Mutating a minibinder against a hydroxylase's reductase component

The target was the reductase component of p-hydroxyphenylacetate 3-hydroxylase from Cardiobacteriaceae.

Target sequence: MIDAHEFKAAMRLFASGITVLTWKGADTPVQGITVSAFSSLSLHPPLVLFCIDQDAYIYPELCEQKTLIINILAEGQTDLAYQFASGDRSQLEEHLSTANNAALPMLKNAQANLVVNIVNRLAQGDHDIFIAEIQESHIYPERGPLLYYNSRIFHKDAAH

Starting binder sequence: MLTDEEMYELIEEAAEEIEEAEDDPKKARRIIRERLEILLDNGASREIYLYGQRALYEAFGYQL

Predicted structure:
Amino acid sequence: MIDAHEFKAAMRLFASGITVLTWKGADTPVQGITVSAFSSLSLHPPLVLFCIDQDAYIYPELCEQKTLIINILAEGQTDLAYQFASGDRSQLEEHLSTANNAALPMLKNAQANLVVNIVNRLAQGDHDIFIAEIQESHIYPERGPLLYYNSRIFHKDAAH
Amino acid sequence: MLTDEEMYELIEEAAEEIEEAEDDPKKARRIIRERLEILLDNGASREIYLYGQRALYEAFGYQL
């Protein structure tokens, strides 16, 4: 069995996008967490998955949500990615919209906003796998991606 | 109150602590949270705070 060093060394070679999960907080207009452990799962029904550290400070609150927003971040959103990774909720009002059928907080200027229902949750090791069904999508393919690779956030020039 | 230079030094020292906590991801994440909080408490500029976020998550070397 490999150790944590070898595991991290392998995983950081797999480039990904960056997502932020958002929902309405109990005492705030938005709660959320940055997630790079995100994948498509199924076409019929339209399922995605994401993995959440059981030690994340918002984990108990997230486990109570039935519906939330998955925001696929665009270039120019590096600050938001770090804000939601570190728990800094300051000055978010200007970045929010509720213009979706669930009236849930979502991040403006993302590449996509996905309204999802949580349909299953599975504990594995130190993370939970959450399985979610996409109910509504807002897609802006002209916006450049925000990328995560080798533990660094990148953006790239529009190539195509 | 820390100076800008002292804040950069705090970030670099924290990055080394995170790398040394390689087998303890819970400790590493706690260090990240605590050190970023110190930067905010000392009025870190946006530039210094972003540098801190990047440096500490790079030292962690895993998921955001």
């Amino acid at each position: 069995m490999i150790d944590a060093h070898e595991f991290k060394a392998a995983m950081r070679l797999f480039a990904s996008g960056i997502t932020v999960l958002t929902w309405k907080g109990a005492d705030t207009p938005v709660q959320g967490i940055t997630v790079s452990a995100f994948s498509s799962l199924s076409l019929h029904p339209p399922l995605v998955l994401f993995c959440i550290d059981q030690d994340a400070y918002i984990y108990p609150e997230l486990c109570e949500q039935k519906t939330l927003i998955i925001n696929i971040l665009a270039e120019g959103q590096t600050d938001l990615a770090y804000q939601f990774a570190s728990g800094d909720r300051s000055q978010l009002e200007e970045h929010l919209s509720t213009a979706n059928n669930a009236a849930l907080p979502m991040l403006k200027n993302a590449q996509a906003n996905l309204v999802v229902n949580i349909v299953n949750r599975l504990a594995q090791g130190d993370h939970d796998i959450f399985i979610a069904e996409i109910q509504e999508s807002h897609i802006y393919p002209e916006r450049g991606p925000l990328l995560y690779y080798n533990s660094r956030i990148f953006h790239k020039d529009a190539a195509h | 109150m820390l100076t800008d230079e002292e804040m950069y030094e705090l970030i670099e020292e924290a990055a080394e602590e995170i790398e040394e906590a390689e087998d303890d991801p819970k400790k590493a994440r706690r260090i990240i949270r605590e050190r970023l909080e110190i930067l905010l408490d000392n009025g870190a500029s946006r530039e210094i705070y972003l540098y801190g976020q990047r440096a500490l998550y790079e030292a962690f070397g895993y998921q955001l």

All structures and binding effects described here were computed, not measured.

Once the E22D, Q53M, R54P and L64A variant was modelled, predicted binding was looser than for the starting binder, which remained the baseline. Binder Leu64 had rested against target Ile18, Thr34, Tyr82 and Tyr148. No reliable pose emerged, but alanine may have left that site underfilled, and proline may have distorted the binder's third helix.

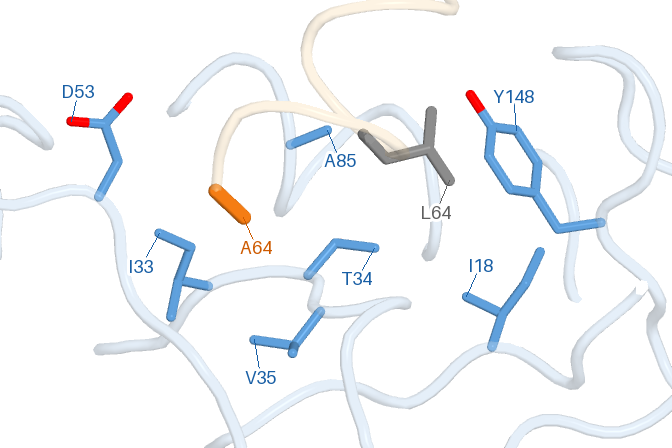
L64A overlaid on the baseline pose near target Ile18, Thr34 and Tyr148, with the old side chain gray, the new one orange and target residues blue. The close-ups each come from a single predicted structure, whose polar contacts are dashed; the text counts only contacts that most of the models share.

After K26M, R46E, Y57L and L64N, the binder was predicted to hold the target more loosely than the baseline did. Its placement was uncertain. Reversing the charge of binder Arg46 presumably cost its salt bridge to target Asp79, while Asn64 offered a polar group to a largely hydrophobic site.

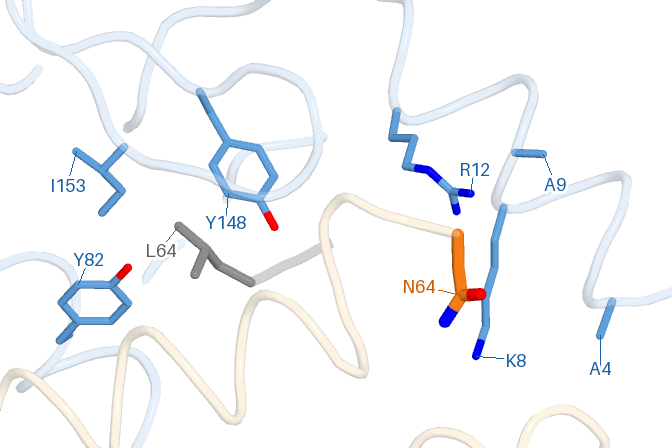
L64N overlaid on the baseline pose, with target Tyr82 and Tyr148.

When E22M, D23H, R46K and L64M were made, predicted binding went down, and no dependable complex resulted. Methionine could not readily replace the hydrogen bond from binder Glu22 to target His5, though any of the mutations might have contributed.

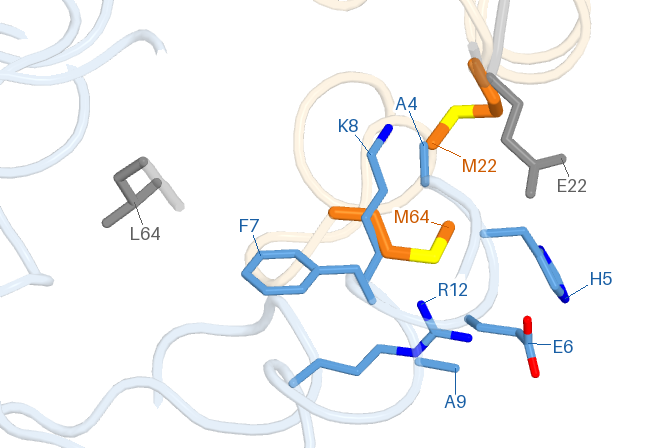
L64M and E22M overlaid on the baseline pose, with target His5, Phe7 and Lys8.

With K26R, R54Q, Y57I and E58D, the modelled binder appeared to bind about as tightly, so the baseline stood. Binder Arg26 formed a salt bridge with target Asp55, and Ile57 lay against target Tyr82, Ala85 and Ser86, without tyrosine's hydrogen bond to the Ala85 backbone. The shorter acid at binder position 58 traded a salt bridge with target Arg152 for a hydrogen bond to Tyr82. Gains and losses may have cancelled.

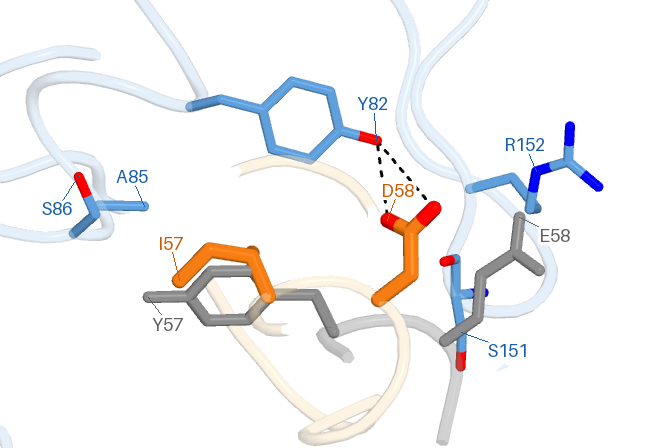
Y57I and E58D beside target Tyr82, Ala85, Ser86 and Arg152.

Once K26R, Y49F, E58L and F60I were introduced, the binder was expected to bind more loosely. There was no trustworthy pose to inspect, but leucine lacked the charge that had paired binder Glu58 with target Arg152, one possible cause.

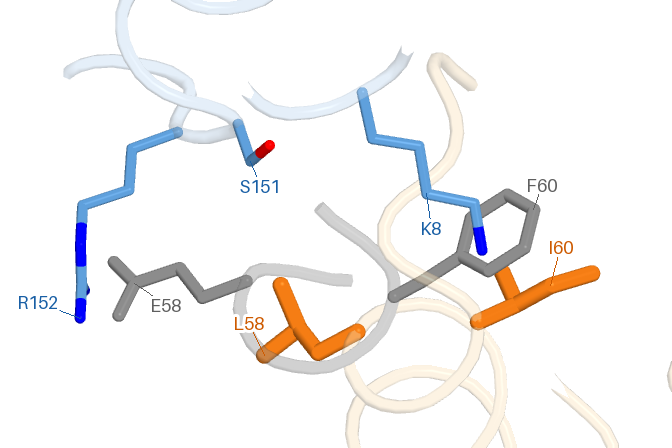
E58L and F60I with target Lys8, Ser151 and Arg152.

After D23Q, K26R, L50T and Q53E, the binder's computed hold was looser than the baseline's, and its pose was unresolved. Binder Leu50 and Gln53 had both leaned on target Tyr82. A small polar threonine and a charged glutamate may have covered that ring less well.

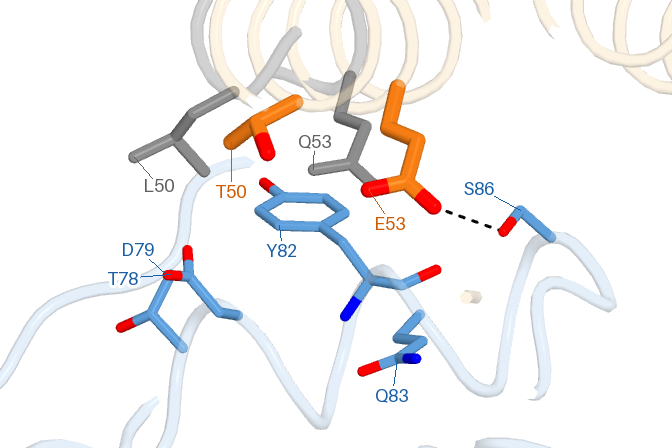
Q53E and L50T near target Asp79, Tyr82 and Gln83.

Making E22K, Y57F, E58Q and Q63N lowered predicted binding. Phenylalanine removed the hydroxyl with which binder Tyr57 could bond to the backbone of target Ala85, and Gln58 could not form a salt bridge with target Arg152. Without a credible pose, these remained possible explanations.

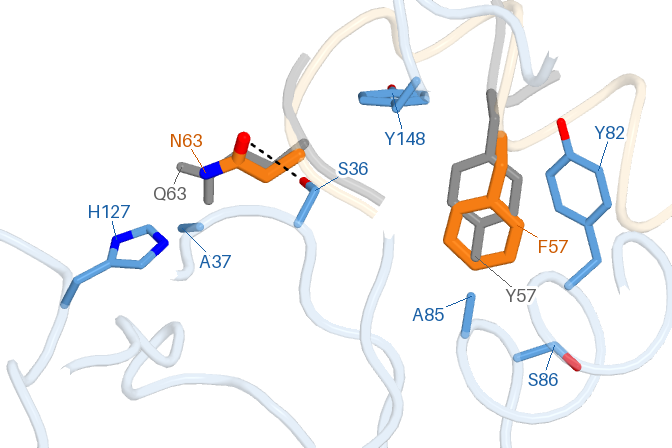
Y57F and Q63N with target Tyr82, Ala85 and His127.

With D4E, L50Y, Q53L and F60W, the binder appeared to bind about as tightly in the prediction, and nothing was carried forward. Binder Leu53 still touched target Tyr82, while Tyr50 met target Asp79 instead. Binder Trp60 kept the hydrogen bond to target Lys8, which used the binder's backbone and so needed no particular side chain.

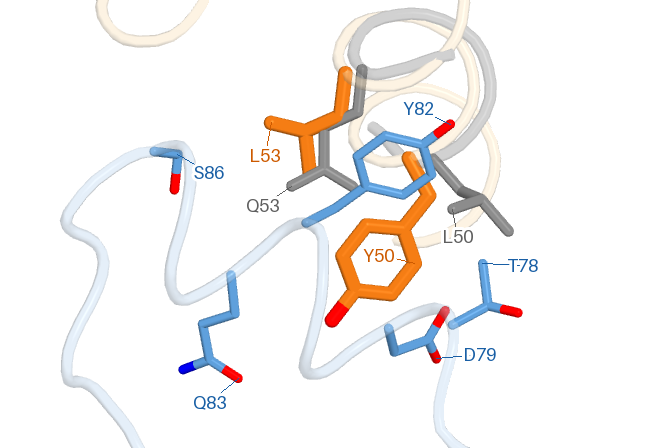
Q53L and L50Y beside target Asp79 and Tyr82.

Once K26R, R33K, Y57I and F60V were introduced, the binder was predicted to bind more tightly, and this variant became the baseline. Binder Arg26 added a salt bridge to target Asp55, and Lys33 made a new contact with the target's Tyr57. Binder Ile57 covered target Tyr82, Ala85 and Ser86, while Val60 preserved the backbone bond to target Lys8. K26R and Y57I had already appeared together without a gain, so the accompanying mutations probably mattered.

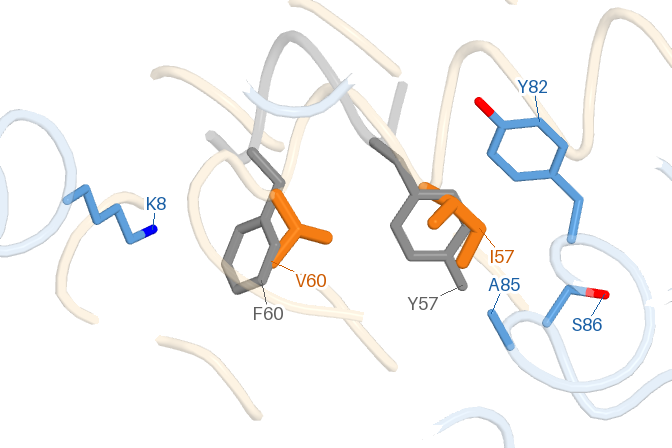
Y57I and F60V with target Lys8, Tyr82, Ala85 and Ser86.

After Y49I, L50E, Q53N and Q63L, the binder was predicted to hold on far more tightly than the baseline, and all were kept. Binder Asn53 retained hydrogen bonds to target Ser86 and Asp88 while settling against both, as well as Tyr82 and Gln83. Binder position 63 gave up a hydrogen bond to target His127. As leucine, it nestled against target Thr34, Ala85 and Tyr148, with backbone hydrogen bonds to Ser36 and Tyr148.

This closer fit plausibly outweighed two apparent costs at target Asp79, which lost its salt bridge with binder Arg46 and now faced the like charge of Glu50. No single mutation could be credited.

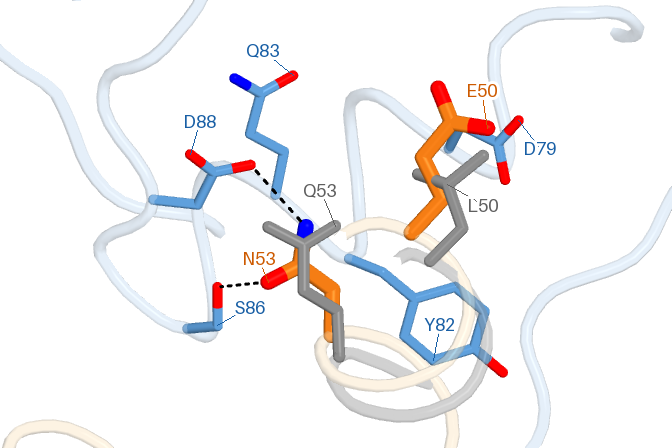
Q53N and L50E among target Asp79, Tyr82, Gln83, Ser86 and Asp88.

When A28Q was made alone, predicted binding went up, giving a new baseline. Binder Ala28 had made no lasting contact, whereas the longer, polar glutamine reached target Lys8 with a hydrogen bond, the likely source of the gain. Binder Glu58 also acquired a backbone hydrogen bond to target Ser151.

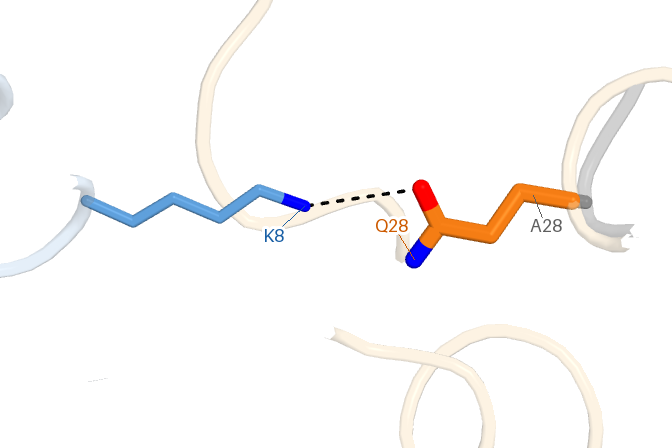
A28Q beside target Lys8.

With E58F, the modelled binder appeared to bind far less tightly and could not be placed reliably. In this baseline, binder Glu58 had both touched and hydrogen-bonded to target Tyr82. A bulky ring without a polar tip probably suited that spot poorly.

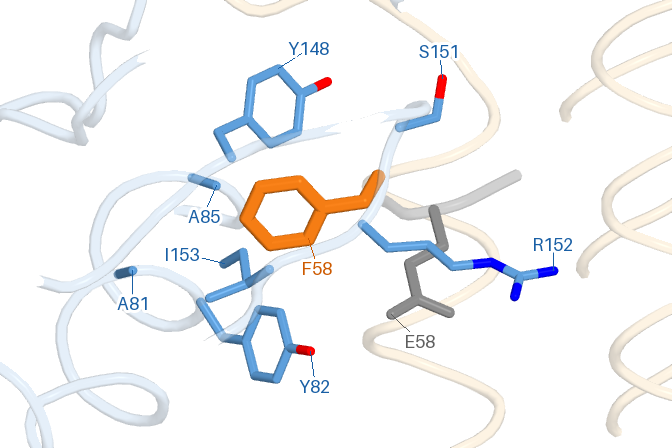
E58F near target Tyr82, Ser151 and Arg152.

Once E22A, E50R, E58Q and L64R were introduced, the binder was expected to bind more loosely. Binder Arg50 turned the like-charge pairing with target Asp79 into a salt bridge, and Gln58 still bonded to target Tyr82. However, binder Ala22 lost target His5, Arg64 lost target Phe7 and the backbone bond to His127, and Gln28 released target Lys8. Those losses seemingly outweighed the better charge match.

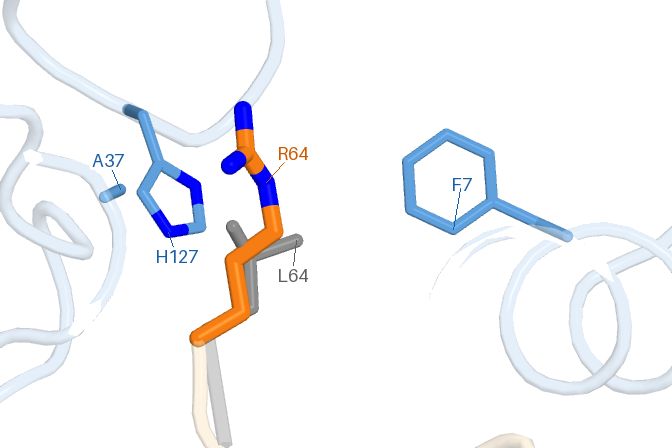
L64R with target Phe7, Ala37 and His127.

After R29K, E50A, R54K and L63H, the predicted hold was far looser than the baseline's, with no clear pose. Binder Arg29 had lain along target Asp53, Ala56 and Tyr57 and formed a salt bridge with the aspartate, a fit that lysine may not have matched. Histidine may also have been too polar for the site of binder Leu63.

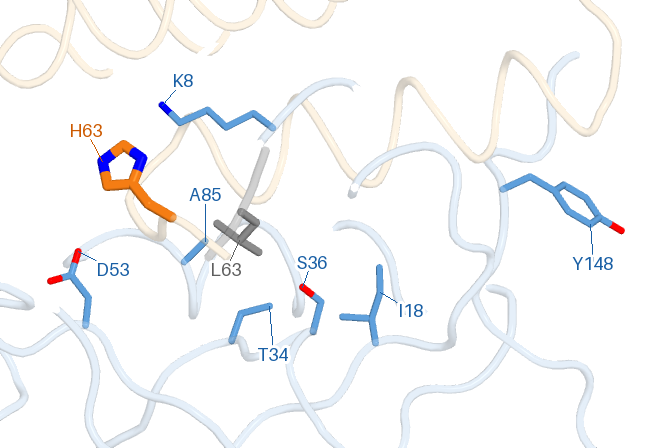
L63H among target Thr34, Ser36, Ala85 and Tyr148.

Making Q28W, R29I, I57L and Y62L sent predicted binding sharply down and left the complex uncertain. The binder lost the side chains that bonded to target Lys8 and Asp53, along with its aromatic ring at position 62. The blame could not be divided among the mutations.

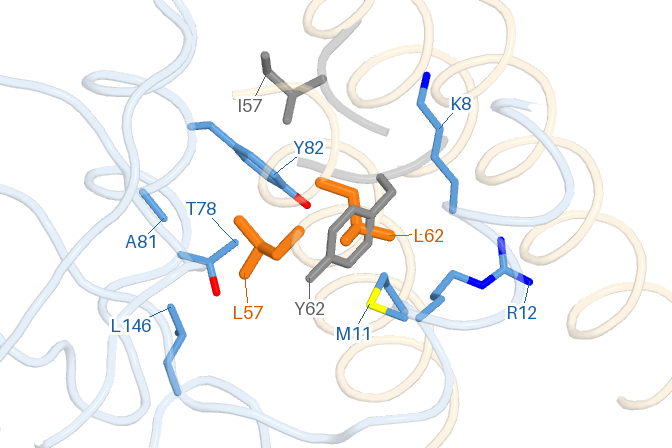
Y62L and I57L with target Lys8, Met11, Arg12 and Tyr82.

With Y62Q alone, the binder appeared to bind far less tightly in the prediction, which offered no convincing pose. Binder Tyr62 had sat against target Lys8, Met11, Arg12 and Tyr148. Its broad ring probably supplied packing that a narrow, polar glutamine could not.

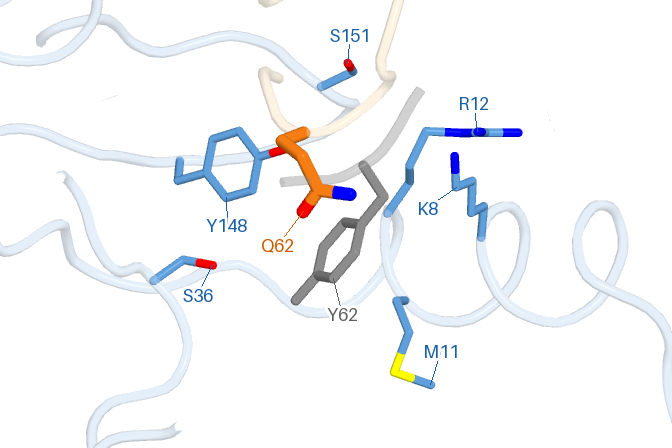
Y62Q overlaid on the baseline pose near target Lys8, Met11, Arg12 and Tyr148.

Once R46K was introduced, the binder was predicted to bind much as before, and the baseline was retained. Binder Arg46 had formed a salt bridge with target Asp88 and a hydrogen bond with Ser90, whereas lysine only grazed target Gln91 and Glu94. The arginine's bonds therefore seemed to add little, as often happens where water competes for polar groups.

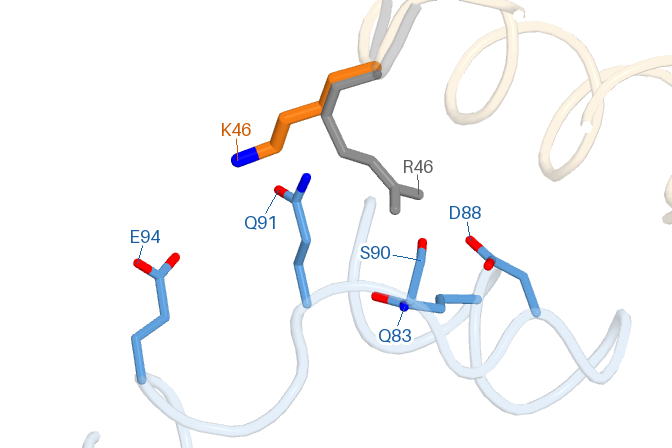
R46K near target Asp88, Ser90, Gln91 and Glu94.

The best design overall carried K26R, A28Q, R33K, Y49I, L50E, Q53N, Y57I, F60V and Q63L. It was predicted to bind far more tightly than the starting binder, through a confidently modelled interface.

Final binder sequence: MLTDEEMYELIEEAAEEIEEAEDDPRKQRRIIKERLEILLDNGASREIIEYGNRALIEAVGYLL

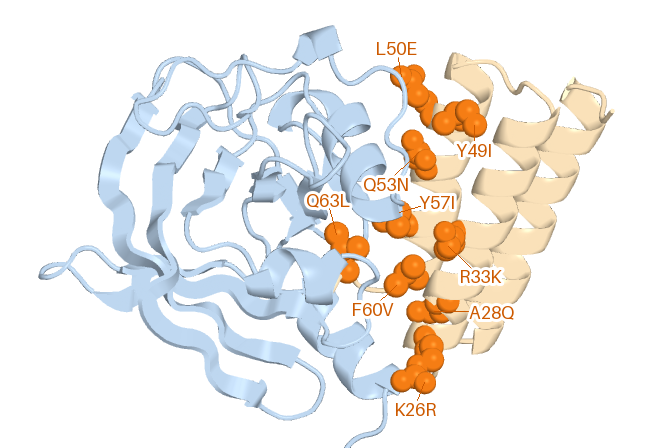
The whole final complex, with the target pale blue, the binder pale orange and side chains that differ from the start as orange spheres.

Against this target, the predictions most clearly favored three binder residues, each tested alone: aromatic Tyr62 against target Met11 and Tyr148, polar Glu58 bonding to target Tyr82, and Gln28 reaching target Lys8. On the weaker evidence of combined mutations, they favored hydrophobic Leu63 and Leu64 in the binder's tail, Ile57 and compact, polar Asn53 along the target's stretch from Tyr82 to Asp88, and binder arginines 26 and 29 facing target Asp55 and Asp53.

The predictions disfavored a bulky hydrophobic residue at binder position 58 and loss of the ring at 62. Every variant replacing binder Arg29, Leu63 or Leu64 also fared worse, though always alongside other mutations. Binder position 46 tolerated lysine, and a salt bridge at 50 did not make up for contacts lost elsewhere.